The binder covered a largely helical surface of an AAA family ATPase from a Chloroflexia bacterium, where aromatic and aliphatic side chains lay among charged residues and stretches of loop.

Target sequence: MNSILTPALNHVYWIGGSPCSGKSSIAAALAAEFGFAIYSCDDAFYRHSEIVDPRLHPTFHRLSRASCDELWMRPVEIQVAEEIALYNEEFSLILNDLGAMPGDIPILAEGAALMPHLIDDLGISRDRAIWIVPWSTFQREHYSRREWRHRVLASCTDPDAAWTNWMERDIGFAGFVRDEAFRHERPCVVVDGAQSLDELTRLVRSQFGIGEEGVRRGRW

Starting sequence of the 85-residue minibinder: SMKSRAEKTVEHMEKLAAKLQSLADRVAAAGSKSEAQELEKNSYQNQLEQLFNEFSDAKPEMTEEQLKRFNKAFDKVLDLLKLLG

The two are predicted to dock like this:
């Protein structure tokens, strides 16, 4: 059954996933190729954090003001659950943002906040949404090479433990996204670093059925 | 002109540095950090953590000039966070 909101969002293509997935680069490439607008959840997060209502967005309000230790030094499964709760709360703010954008050109909406169950609840067509997550081994290797991590977390009591928990939280969230996409029968690409940006962009373009002039819209 | 992911990331760090400078000035004028200002500092630390993810993704696209601007703002942010305790 299509969402009641489908007409208001029928110009939106949704790219969800997790950190280290390449989703923002893919969105940028498609937008440049086709002249689409981009909605970046990361950009919106800063704005949303300043306007959260503690009654409507209790997790978002709390976590955006949490100390480093309060954020990173609790059990990883709690941190993942809180991230999911935050994104559930933020989604109404994302929908308000999208509704305020011009509707006369397509929008590529991308970000971790665009969780599969949220998009599925809107009744978005399978050819309008895709999720991209890294394999855990790829993500661990990528995170192990990030410079400055100790400096960024210097306000935590134990920056090394905080970084490990951050990495494990992001890995756990990627697993949640993958499992939810599977549960809702939604396309999810798992990246291991062997795929080029061009290959991933072609996969997403094919999933969205854009740029296929004169070809019957068919996929398996 | 075109505002690339690299340029947006640099601008976000420069804006964060400015926000922290303003907070540091207000704390210095007051002689101590209030509870509300502690929460404000925490929010800026959280923005730095988000921005670190953005930087990690954008870094391969940065010019030498963009990286220099980013590092200058980043060092200022870190110094101000240390000052604010």
């Amino acid at each position: 059954m299509n969402s009641i909101l489908t007409p208001a969002l029928n110009h939106v293509y949704w790219i969800g996933g997790s950190p280290c997935s390449g989703k923002s680069s893919i969105a940028a490439a498609l937008a440049a190729e086709f002249g689409f607008a981009i909605y970046s959840c990361d950009d919106a997060f800063y704005r949303h954090s300043e306007i959260v209502d503690p009654r409507l967005h209790p997790t978002f309000h709390r976590l955006s003001r949490a100390s480093c230790d309060e954020l990173w030094m609790r059990p990883v499964e709690i941190q993942v659950a809180e991230e999911i709760a935050l994104y559930n709360e933020e989604f109404s703010l994302i929908l308000n943002d999208l509704g305020a954008m011009p509707g006369d050109i397509p929008i590529l909406a991308e970000g971790a906040a665009l969780m599969p169950h949220l998009i599925d609840d809107l009744g978005i067509s399978r050819d309008r949404a895709i999720w991209i997550v890294p394999w855990s081994t790829f993500q661990r290797e990528h995170y192990s090479r990030r410079e400055w991590r100790h400096r960024v977390l210097a306000s935590c009591t134990d920056p090394d433990a905080a970084w490990t928990n951050w990495m494990e939280r992001d890995i756990g969230f990627a697993g949640f996204v993958r499992d939810e996409a599977f549960r809702h029968e939604r396309p999810c690409v798992v990246v291991d670093g062997a795929q080029s940006l061009d290959e991933l962009t072609r996969l997403v373009r094919s999933q969205f059925g854009i740029g296929e002039e004169g070809v019957r819209r068919g996929r398996w | 002109s075109m505002k690339s992911r690299a340029e947006k990331t640099v601008e976000h760090m420069e804006k964060l540095a400015a926000k922290l400078q303003s907070l540091a000035d207000r704390v210095a004028a007051a002689g101590s950090k209030s509870e509300a200002q502690e929460l404000e500092k925490n929010s800026y630390q959280n923005q730095l953590e988000q921005l670190f993810n953005e930087f990690s993704d954008a870094k391969p696209e940065m010019t030498e000039e963009q990286l220099k601007r980013f590092n200058k703002a980043f060092d200022k942010v870190l110094d101000l966070l240390k000052l604010l305790g």

Helix 2 of the binder supplied most of the interface, supported by helices 1 and 3. Each variant was made from the running best and compared with it, and all mutations were in the binder. The structures and binding outcomes were computed, and none was measured.

## Variant 1: N71E

When N71E was introduced, the predicted complex was far weaker. Binder N71, in helix 3, had made no consistent contact with the target, and the variant could not be placed reliably, so the contacts did not explain the loss. The starting design remained the running best.

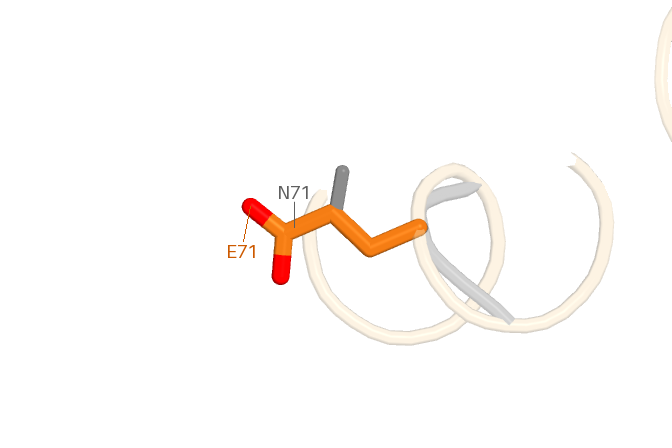
N71E laid onto the earlier pose, with the old side chain in gray and the new in orange; target residues, blue in close-ups, were too distant to be drawn. Here and below, any dashes link polar atoms that lie close in one sampled model; a bond that most other predictions lack is treated as absent in the text.

## Variant 2: E49F

With E49F applied, binding was expected to strengthen. Binder E49, in helix 2, had hydrogen-bonded to target W72 and rested against W72 and W166. The phenylalanine kept both tryptophans as neighbours and also reached target L71, V152 and L153. This hydrophobic pocket probably suited a nonpolar side chain better than a carboxylate, which is costly to remove from water. E49F was carried forward, although binder N42 lost contact with target S67 and binder Q45 lost its hydrogen bond to the target V152 backbone.

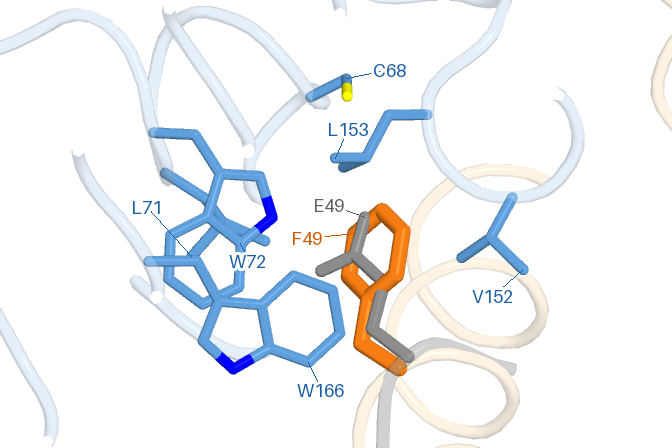
E49F among target C68, L71, W72, V152, L153 and W166.

## Variant 3: N46F

Predicted affinity with N46F improved over the running best. Binder N46, in helix 2, had hydrogen-bonded to the target backbone at L63, S64 and A66. The phenylalanine instead nestled against target F45, F60, L63, S64 and L71, and burying this mostly nonpolar patch apparently outweighed the lost bonds. Elsewhere, binder K8 and H12 gained contacts with target D43. N46F was retained alongside E49F.

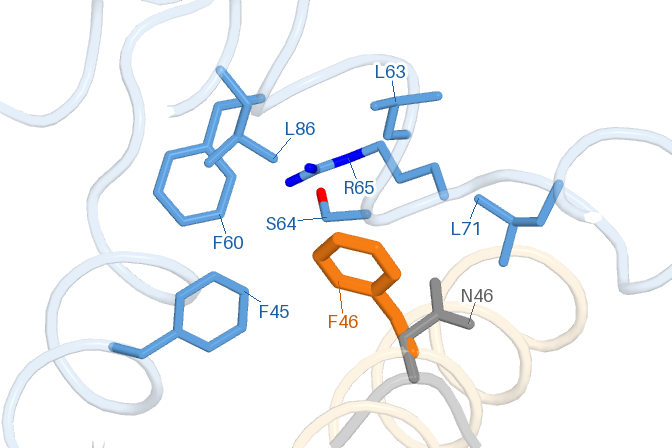
N46F with target F45, F60, L63, S64, L71 and L86.

## Variant 4: S43Q

S43Q was judged neutral for predicted binding. This helix 2 position formed a backbone-to-backbone hydrogen bond with target S64, which survived the change of side chain. Glutamine added contact with target R65 while binder L39 lost its own, so one may simply have replaced the other. Serine was kept.

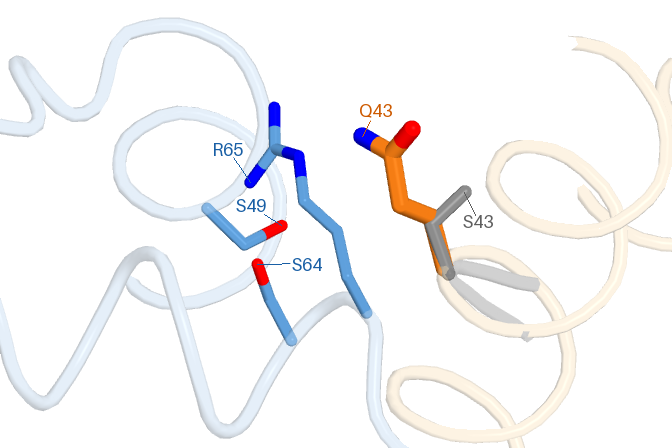
S43Q beside target S49, S64 and R65.

## Variant 5: H12W

When H12W was introduced, the modelled complex was about as tight as before. In helix 1, both side chains hydrogen-bonded to target D43 and lay against target Y46, and the larger indole also reached target R47. Binder D57 gained a salt bridge to target R146, but binder K8 lost its bridge to target D43, possibly offsetting the gains. The mutation was not retained.

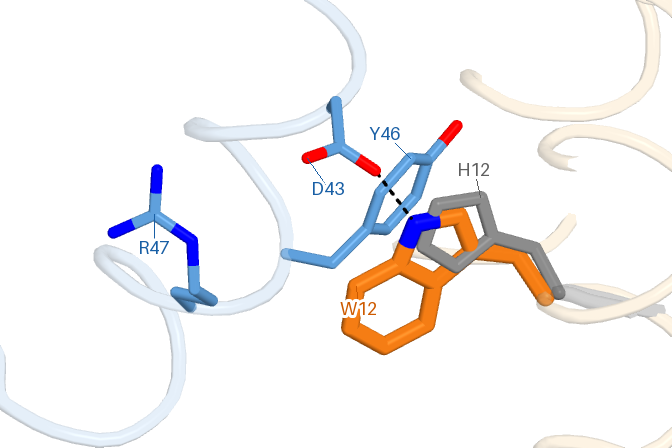
H12W with target D43, Y46 and R47.

## Variant 6: D79E

With D79E applied, binding was expected to stay much the same. Binder D79, in helix 3, had formed a salt bridge with target R151, whereas the longer glutamate found no lasting partner. Binder R5 also lost a hydrogen bond to target S25. Neither interaction seemed essential, and the running best was unchanged.

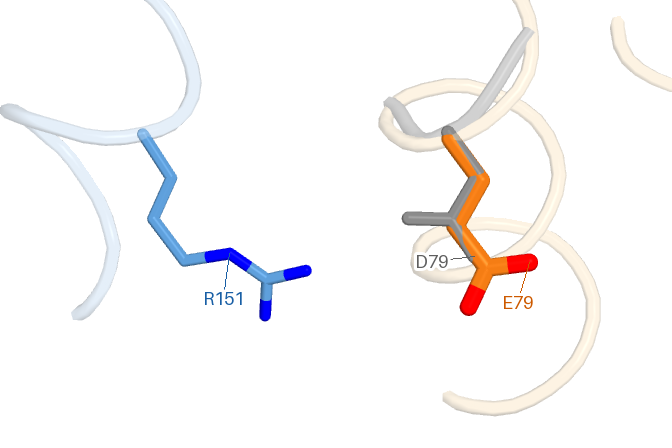
D79E near target R151.

## Variant 7: F46Y

Predicted affinity with F46Y showed no real departure from the running best. The tyrosine occupied the same patch of target F45, F60, L63, S64 and L71, and its hydroxyl added no hydrogen bond to the target. The ring shared by both residues therefore appeared to be what mattered. Phenylalanine stayed in place.

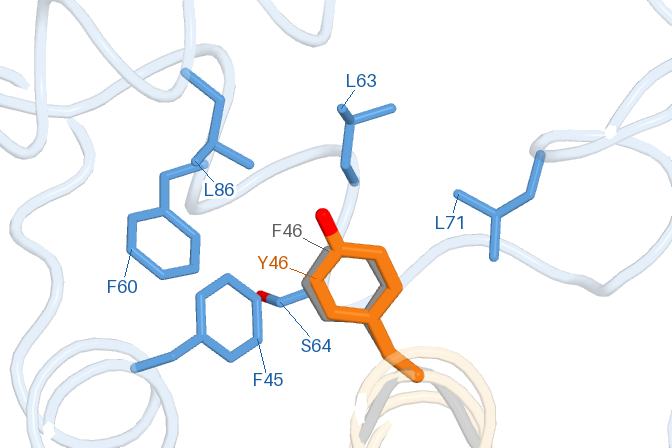
F46Y among target F45, F60, L63, S64, L71 and L86.

## Variant 8: D75N

D75N counted as neutral for computed binding. This helix 3 residue stayed against target W148, while its salt bridge to target R151 became a hydrogen bond. A neutral polar partner seemed sufficient for the arginine here, but the mutation was not carried forward.

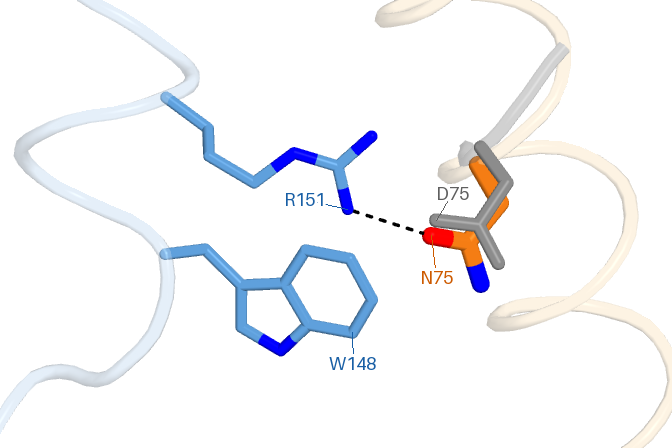
D75N beside target W148 and R151.

## Variant 9: E54H

When E54H was introduced, the predicted complex was essentially no different in strength. Binder E54, in helix 2, had sat close to the like charge of target D42. Histidine replaced that pairing with a hydrogen bond and preserved the bond to target Y46. However, binder Q50 lost its own hydrogen bond to target D42, which may have cancelled any benefit. Glutamate was kept.

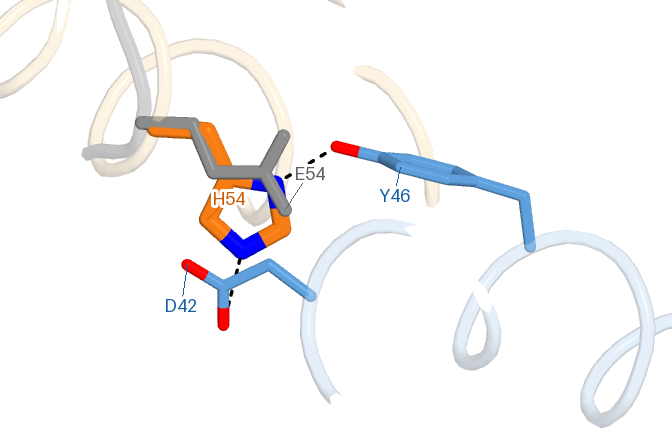
E54H with target D42 and Y46.

## Variant 10: K19H

With K19H applied, binding was expected to persist at about the same level. Binder K19, in helix 1, had formed a salt bridge with target E50, while the shorter, mostly uncharged histidine made no persistent contact. Hydrogen bonds from binder H12 to target D43 and from binder Q47 to target S49 also disappeared. These polar links apparently contributed little, and the running best stood.

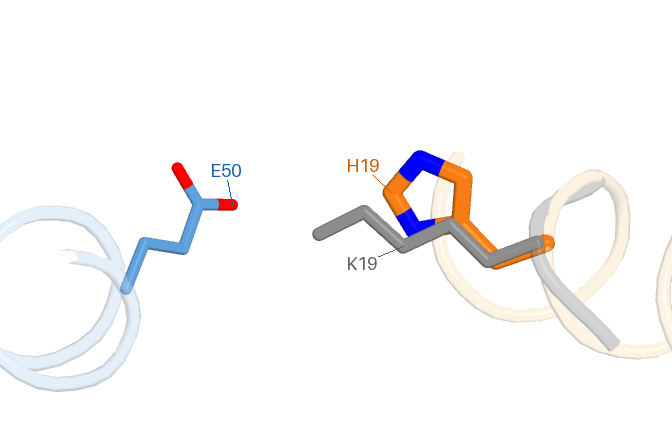
K19H near target E50.

## Variant 11: R5M

Computed affinity with R5M was comparable to that of the running best. Binder R5, early in helix 1, had touched target S24 and hydrogen-bonded to S25, whereas methionine lay against target S40. The site thus seemed to require neither the positive charge nor that bond. The mutation was set aside.

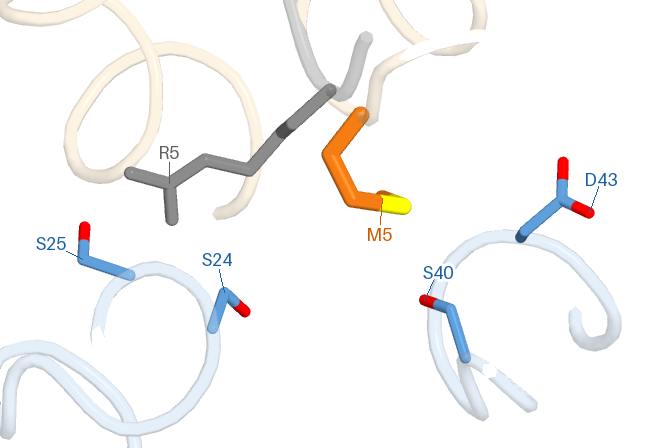
R5M with target S24, S25, S40 and D43.

## Variant 12: N53D/D75E

The pair N53D/D75E was judged neutral for predicted binding. Binder N53, in helix 2, had hydrogen-bonded to target R146, W166 and D170. Aspartate formed a salt bridge with target R146 and touched P19, but brought its negative charge close to target D170. An amide can both donate and accept hydrogen bonds among such mixed charges, whereas the carboxylate probably met both attraction and repulsion. In helix 3, binder E75 preserved the contact with target W148 and the salt bridge to R151. The two effects were not separated, and neither mutation was retained.

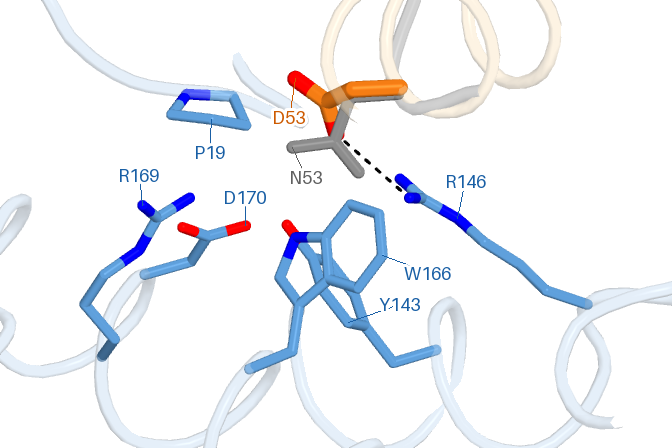
N53D among target P19, Y143, R146, W166, R169 and D170.

## Variant 13: Q50H/F52M

When Q50H/F52M was introduced into helix 2, the predicted complex was tighter. Binder H50 reproduced the glutamine's hydrogen bond to target D42 and its packing against target F45 and Y46. Binder F52 had touched target R146, W148, R149, V152, W163 and W166, of which methionine kept only W148 and V152.

Elsewhere, binder Q47 and S56 gained hydrogen bonds to target E50 and W148, respectively, and binder D57 formed a salt bridge with target R146. Binder D75 and L78 lost contact with target W148, and binder L51 lost a backbone hydrogen bond to target Y46. The flexible methionine may have let its neighbours settle differently, or the histidine ring may have better suited the adjacent aromatics, but neither mutation was tested alone. Both were carried forward.

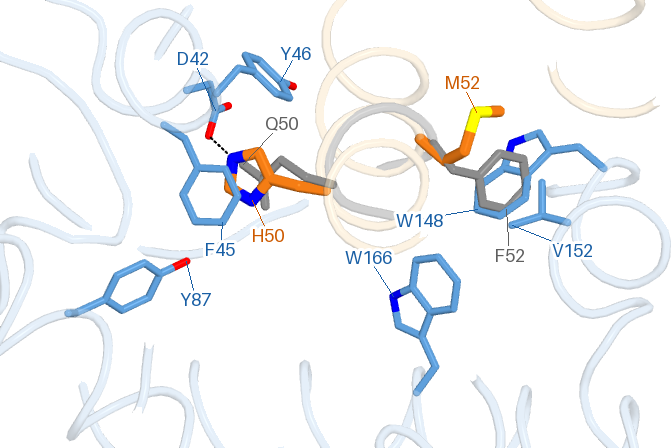
Q50H/F52M with target D42, F45, Y46, W148, V152 and W166.

## Variant 14: F49M/S56E

With F49M/S56E applied to helix 2, binding was expected to remain about the same. Binder M49 still met target W72, V152 and W166 but no longer reached L71 or L153. Binder E56 lay against target R146 and W148 and kept the serine's hydrogen bond to W148, though not the one to R146. Binder D57 lost its salt bridge to target R146 and approached the like charge of target D42. The result suggested that the pocket could accept another hydrophobic side chain, although compensation between the mutations could not be excluded. Neither was kept.

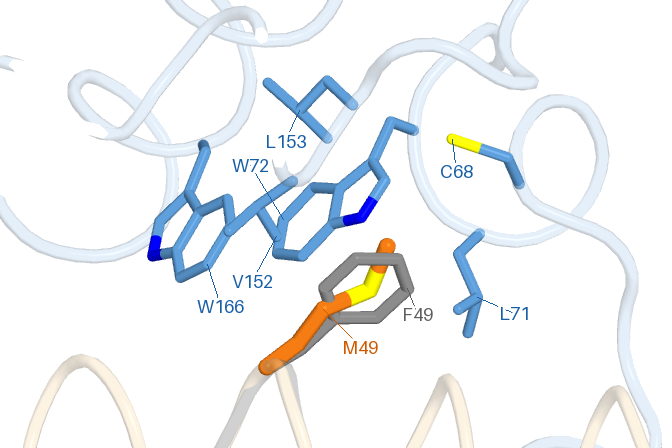
F49M among target C68, L71, W72, V152, L153 and W166.

## Variant 15: N42M

Predicted affinity with N42M did not depart appreciably from the running best. Binder N42, in helix 2, had hydrogen-bonded to the backbone of target R65 and rested on R65 and A66. Methionine gave up the bond and extended along the loop to target S67, while binder R5 lost a hydrogen bond to target S24 and binder K8 lost its contacts with target D43. This fairly polar stretch probably offered little hydrophobic surface to bury. The mutation was not retained.

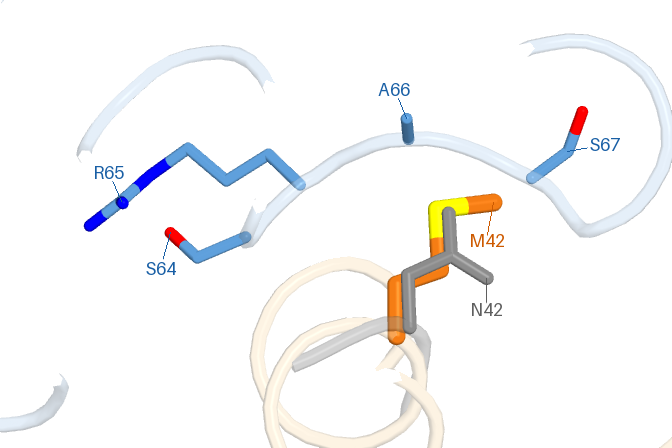
N42M beside target S64, R65, A66 and S67.

## Overall best design

The best design was variant 13, which carried N46F/E49F/Q50H/F52M. It was predicted to bind far better than the start, and its interface was modelled with confidence.

Final sequence: SMKSRAEKTVEHMEKLAAKLQSLADRVAAAGSKSEAQELEKNSYQFQLFHLMNEFSDAKPEMTEEQLKRFNKAFDKVLDLLKLLG

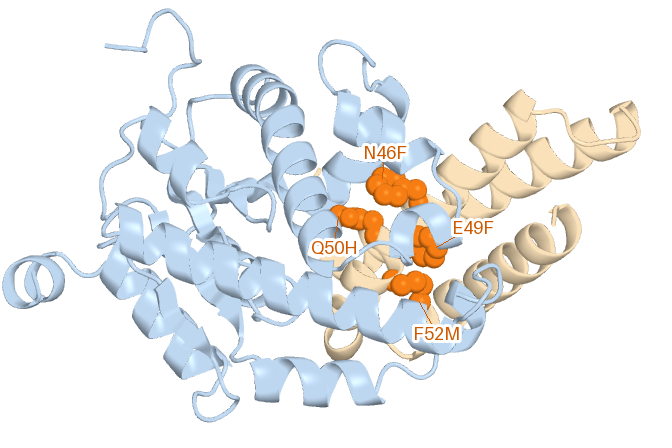
The final complex, with the target in pale blue, the binder in pale orange and the side chains of N46F/E49F/Q50H/F52M as orange spheres.

The predictions favored an interface carried by binder helix 2, with large hydrophobic residues in place of polar ones at positions 46 and 49. Position 46 accepted phenylalanine or tyrosine against target F45, F60 and L63. Position 49 suited phenylalanine, and perhaps methionine, against target W72, V152 and W166. Binder H50 and M52 were favored as a pair. Around this core, binder N53, S56 and D57 supplied polar partners for target R146, while binder F74 and L78 covered target V152.

The substitutions tried at binder positions 5, 12, 19, 42, 43, 54, 75 and 79 were tolerated without predicted gain, even where salt bridges were made or broken. The predictions argued against returning to asparagine at binder position 46 or glutamate at 49, and against glutamate at 71, whose large penalty remained unexplained.